Biochemist: The target is a bacterial YjzC family protein: MTTATTVGARRKTGETCPVSGRWRFDGYLDGSSSPPPRPEEKEIPLSKGETFPPIRSSGKACWWKLVQRI

The starting nanobody, numbered sequentially along its chain, is: EVQLVESGGGLVQAGGSLRLFCAASGFTISNYAMAWLRQAPGKRREWVAYISHVGYINYADSVRDRFTISRDNAKNTVSLQMNSLKPEDTAIYFCAADSPTSPGYINSPDGYDHWGQGTQVTVSS

Computed backbone of the complex, before any changes:
Amino acid sequence: MTTATTVGARRKTGETCPVSGRWRFDGYLDGSSSPPPRPEEKEIPLSKGETFPPIRSSGKACWWKLVQRI
Amino acid sequence: EVQLVESGGGLVQAGGSLRLFCAASGFTISNYAMAWLRQAPGKRREWVAYISHVGYINYADSVRDRFTISRDNAKNTVSLQMNSLKPEDTAIYFCAADSPTSPGYINSPDGYDHWGQGTQVTVSS
Repeated sequence: MTTATTVGARRKTGETCPVSGRWRFDGYLDGSSSPPPRPEEKEIPLSKGETFPPIRSSGKACWWKLVQRI
Repeated sequence: EVQLVESGGGLVQAGGSLRLFCAASGFTISNYAMAWLRQAPGKRREWVAYISHVGYINYADSVRDRFTISRDNAKNTVSLQMNSLKPEDTAIYFCAADSPTSPGYINSPDGYDHWGQGTQVTVSS
């Protein structure tokens, strides 16, 4: 039996969310650090099956890291 | 009155193409990110294409390289070119407007200021 997605797993904007949880911004795909996400954008709740969003204020694609399963 | 009105939906065979249009009235889209979302039978509404007010574009992986979002701020319209359509693309497609100050996330209805009524796309095999 394969293991479930664990804390620390990374996914990028556009992928399907594999497990419901809180997901934290882990850098833009383009490698830049600017603009910094707003504080409320740094961590989002996302349900299994949803599509990972870009950072809303910048419109830029990013990595998301699982910090807590829900 | 603020409106978003979708058009261009219909029935198409797998492998075919459609172009959806979204016309805005009562507000100017130039300050908004614009998105296409879809709701397939038995599934939640999900964004598939997103274009920021400055032109950054994002796609859901399920449509990447097949769908193209574009905006025309002068005509106050957004379009979605859908190529290589598959039966799993069958859904109601919604146009939505997202301001930078909107609450919520782009994955939920609360994340958008304005919504269209939706247009049906049906892809037969």

Structural biologist: Every structure and outcome here comes from comparing computed models of the complex, and none is measured.

Biochemist: What does the first trial, D98->I/P103->Y/Y112->A, do?

Structural biologist: The ranking holds level, so the starting design stays as the template, the best design so far. Binder I98 still touches target R56 but gives up the aspartate's salt bridge, Y103 reaches target E40, and A112 grazes R56. Gains and losses may cancel.

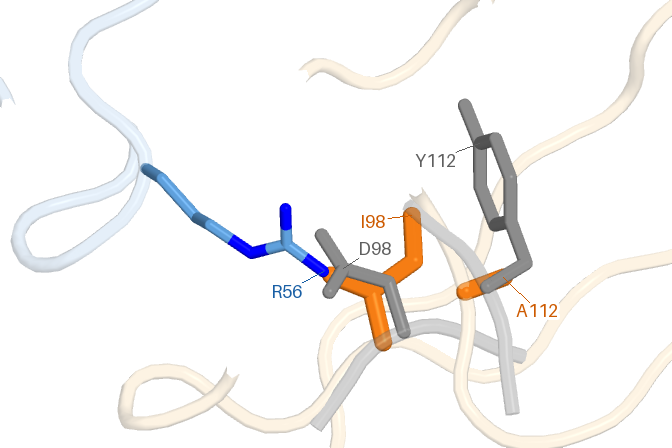
D98->I/Y112->A near target R56, with old side chains gray, new ones orange and target residues blue. In every panel, a dashed line is a polar contact in that particular model; the text counts only contacts that most of the models share.

Biochemist: And D98->L/T101->D/P103->Y?

Structural biologist: These are predicted to be harmless, without a gain, and are dropped. Leucine also sacrifices the salt bridge to target R56. Binder Y103 trades a backbone hydrogen bond to R56 for contact with target E40, while position 101 stays at the fringe of target R38.

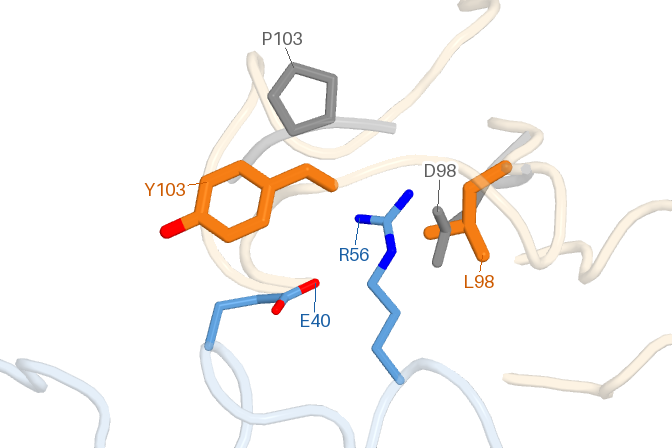
P103->Y/D98->L with target E40 and R56.

Biochemist: What about N58->F?

Structural biologist: It ranks far lower. Binder N58 rests against target T13 and P54 and hydrogen-bonds to the backbone of target G59. With phenylalanine, the nanobody cannot be placed reliably. The ring cannot make that bond and is probably too bulky.

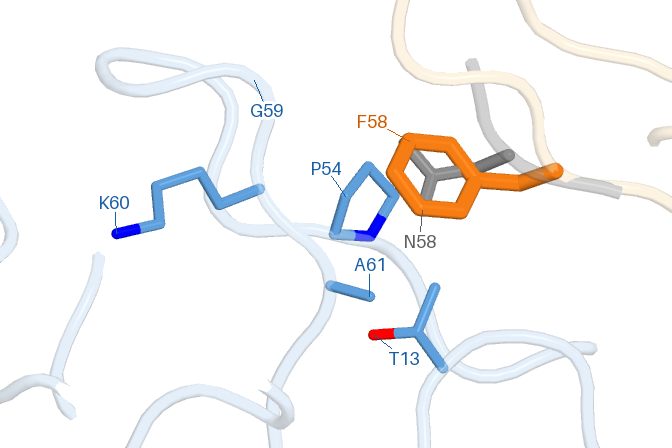
N58->F with target T13, P54 and G59.

Biochemist: How does Y56->W/P103->K/Y105->D fare?

Structural biologist: The predicted effect is strongly negative, again leaving no trustworthy arrangement. In the template, binder Y56 lies against target G59 and K60, P103 bonds through its backbone to target R56, and Y105 covers target I44 and P45. Added bulk or charge could disturb these, but no single edit can be blamed.

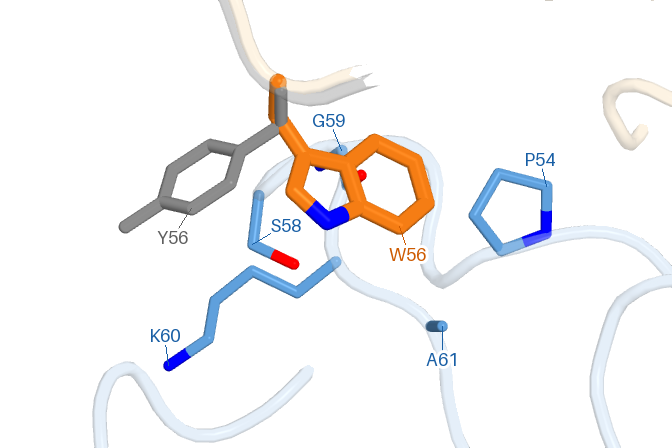
Y56->W laid onto the earlier design's pose, near target G59 and K60.

Biochemist: What happens with S99->D?

Structural biologist: It ranks higher and becomes the template. Binder S99 only brushes target R56, whereas D99 accepts a hydrogen bond from it through the backbone. Neighboring D98 keeps its salt bridge but loses its packing against R56. Extra negative charge may suit the arginine, though the backbone bond also suggests a subtly repositioned CDR3 loop.

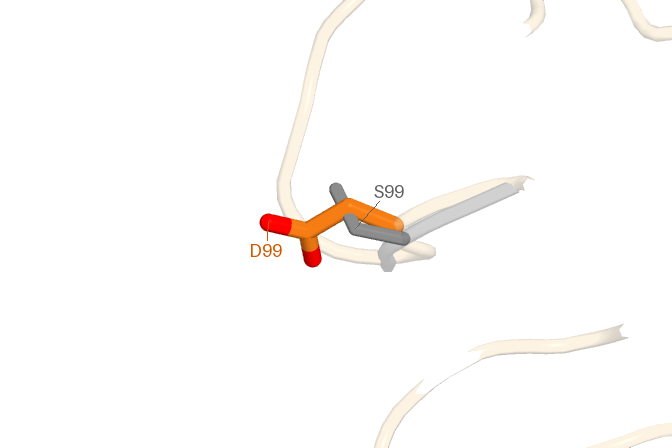
S99->D, with no target residue close enough to be drawn.

Biochemist: And N58->F on this template?

Structural biologist: Predicted binding is again far weaker. No dependable complex emerges, which supports the inference that the binder needs asparagine's compact shape and its bond to target G59.

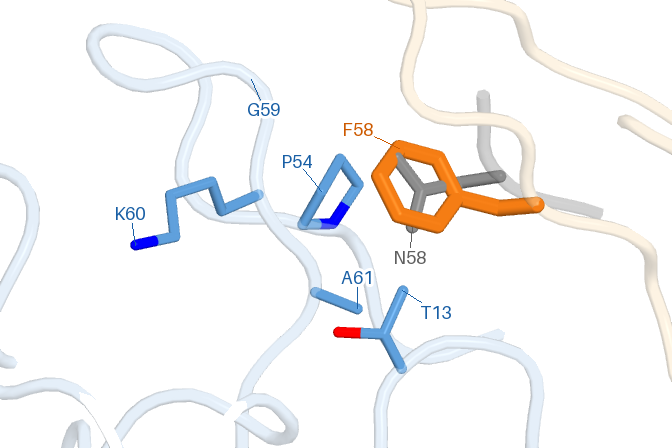
N58->F beside target T13, P54 and G59.

Biochemist: What does S102->Y do?

Structural biologist: Its predicted effect is neutral, and serine stays. Binder Y102 keeps the backbone bond to target R56, while serine's side-chain bond and the backbone bond from binder G104 disappear. Those seem dispensable.

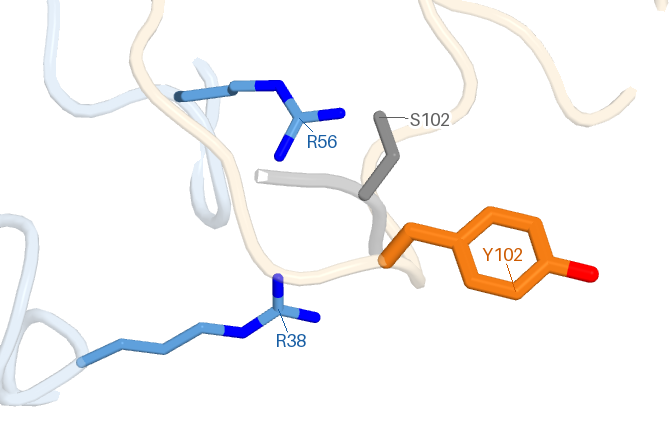
S102->Y with target R38 and R56.

Biochemist: How about D98->A?

Structural biologist: Predicted binding is stronger, so A98 joins the template. The salt bridge to target R56 goes, as does the side-chain bond from binder S102. In exchange, binder P100 meets target S57, N107 meets target P53, and the P103 backbone bonds to R56. Removing a charge beside D99 may let the loop settle, and a salt bridge does not always repay the cost of shedding water.

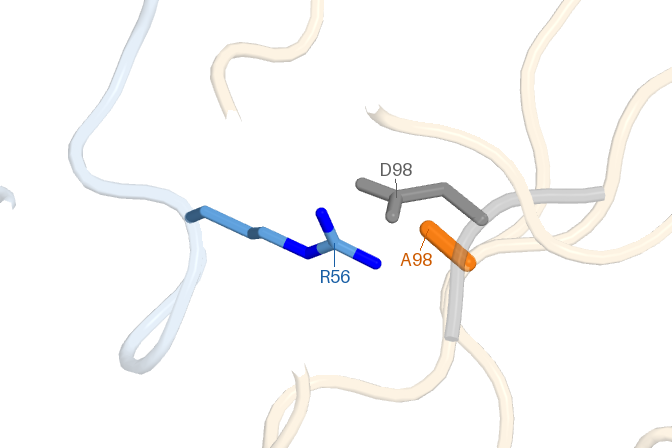
D98->A beside target R56.

Biochemist: What about P103->Y alone?

Structural biologist: It is predicted to be very harmful. Binder Y103 touches target I44 instead of bonding to target R56, and the nanobody shifts. Its S52 and H53 gain contacts around target S58 and G59, but framework R44 loses its packing with target E50, and W47 loses target T13 and its bond to target T51. This tyrosine is tolerated in the earlier combinations, so its effect apparently depends on the surrounding loop.

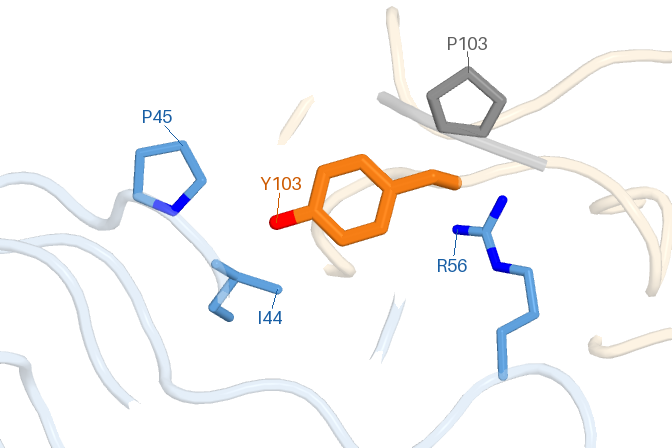
P103->Y with target I44, P45 and R56, the old binder laid onto the new pose.

Biochemist: What comes of Y50->L/T101->D/Y105->R?

Structural biologist: The predicted effect is positive, and all three enter the template. Binder L50 sits against target P54, as tyrosine does. D101 loses a backbone bond to target R38, and R105 keeps target P45 but lets go of I44. Binder P103 and D113 also lose their links to target R56. These contacts don't explain the gain, and no edit can take sole credit.

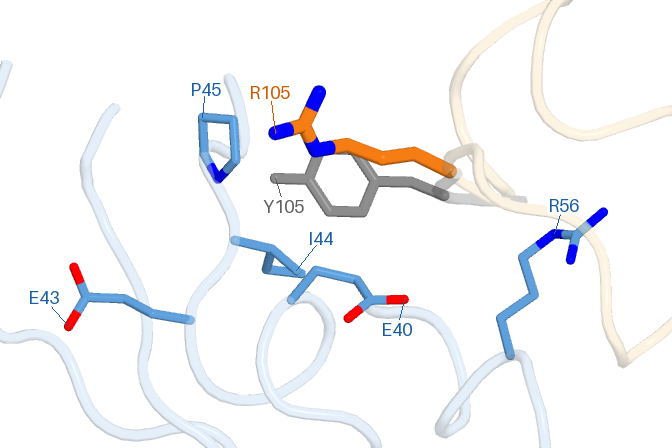
Y105->R with target E40, E43, I44, P45 and R56.

Biochemist: And P100->S?

Structural biologist: That ranks lower. Binder P100 leans on target S57, while serine finds no lasting contact. Proline may matter both for that packing and for stiffening the loop.

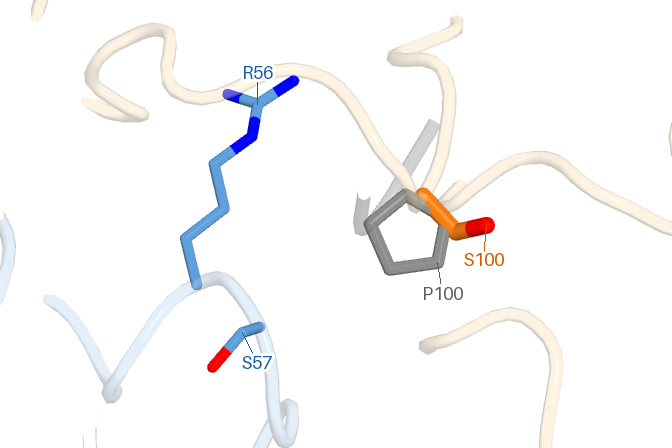
P100->S with target R56 and S57.

Biochemist: How does D99->K/G111->D/D113->L turn out?

Structural biologist: Predicted binding is weaker. Binder K99 keeps the backbone bond to target R56, D111 replaces glycine's backbone bond with a salt bridge to it, and position 113 stays off the target. Binder R105 also gains a salt bridge, to target E50. However, framework R44 no longer rests on E50, and W47 loses target P53 and its bond to target T51. The loosened framework may outweigh the new charge pairs.

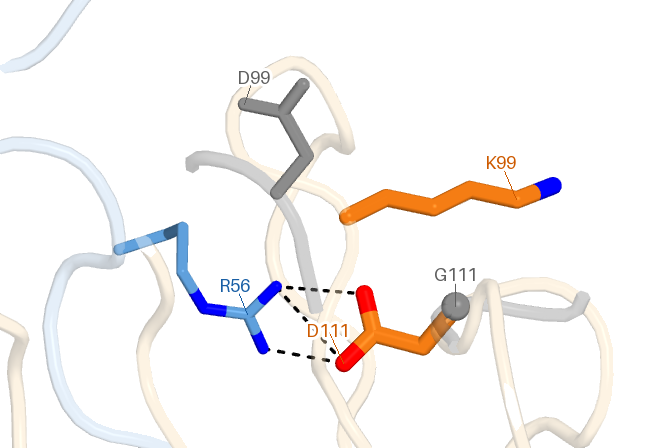
D99->K/G111->D with target R56, the old binder laid onto the new pose.

Biochemist: What about S102->E?

Structural biologist: It ranks about the same and is not kept. Glutamate, like serine and tyrosine, bonds to target R56 through its backbone, which probably explains why the side chain matters so little.

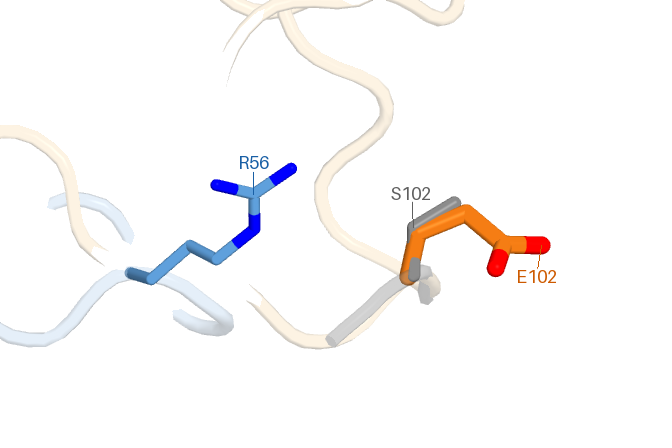
S102->E beside target R56.

Biochemist: And D101->N?

Structural biologist: Predicted binding is essentially unchanged, so D101 stays. Asparagine turns a glancing contact with target R38 into a hydrogen bond, while binder I106 slips off target P54. An extra hydrogen bond need not bring a net gain.

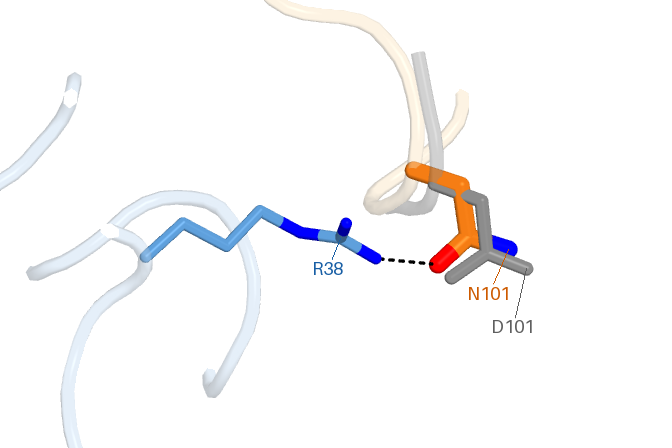
D101->N beside target R38.

Biochemist: What does L50->W do?

Structural biologist: It is predicted to be harmful. Both side chains touch target P54, so the contacts offer no explanation. Tryptophan may simply be too large to sit as comfortably as leucine.

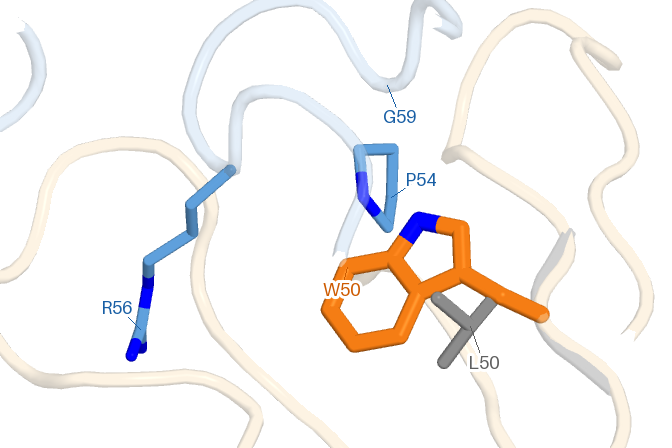
L50->W with target P54, R56 and G59.

Biochemist: How about A98->Y/P100->T/R105->E?

Structural biologist: The predicted effect is neutral, and the template stands. Binder Y98 lies against target R56, T100 preserves the contact with target S57 that serine loses, and E105 only skims target I44, P45 and R56. Binder D99 loses its backbone bond to R56. Opposing effects could be hidden here.

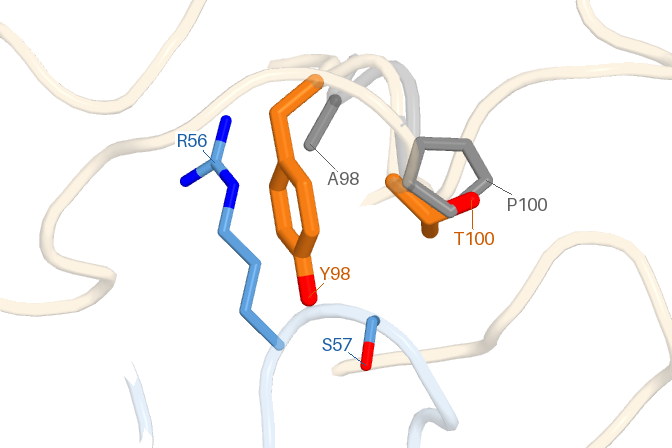
P100->T/A98->Y with target R56 and S57.

Biochemist: Which design is best overall?

Structural biologist: The one carrying Y50->L/D98->A/S99->D/T101->D/Y105->R ranks far higher than the start and has a confidently predicted interface. Its sequence is: EVQLVESGGGLVQAGGSLRLFCAASGFTISNYAMAWLRQAPGKRREWVALISHVGYINYADSVRDRFTISRDNAKNTVSLQMNSLKPEDTAIYFCAAADPDSPGRINSPDGYDHWGQGTQVTVSS

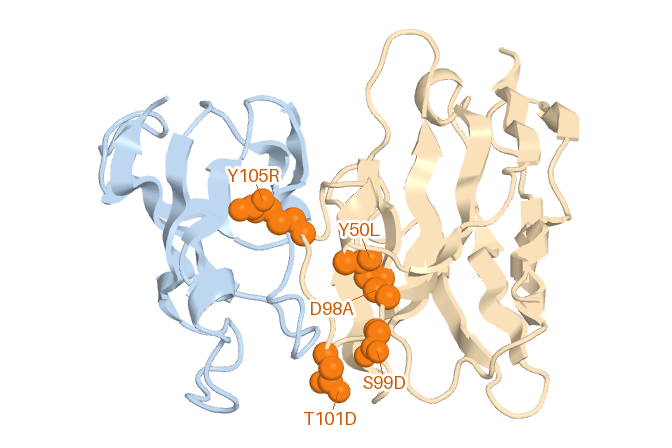
The whole final complex, with the target pale blue, the binder pale orange and side chains that differ from the start as orange spheres.

Biochemist: So what does this target want from a binder?

Structural biologist: The predictions favor nonpolar cover for target P53 and P54, supplied by binder W47, L50 and I106, surrounded by hydrogen bonds to the target's backbone. Binder W47 and N107 bond to target T51, D61 to target G14, and the small, polar N58 to target G59. Framework R44 adds a salt bridge to target E50.

Around target R56, they favor backbone hydrogen bonds, from binder D99, S102 and G111, over additional salt bridges. Aspartate at 99 and alanine in place of aspartate at 98 each help as single edits. Position 100 seems to need a side chain that fits against target S57, such as proline, while 101 and 102 tolerate the changes tried.

They disfavor phenylalanine at 58, tryptophan at 50, serine at 100 and, in the loop carrying A98 and D99, tyrosine at 103. More broadly, they argue against gaining loop contacts at the expense of those made by framework R44 and W47.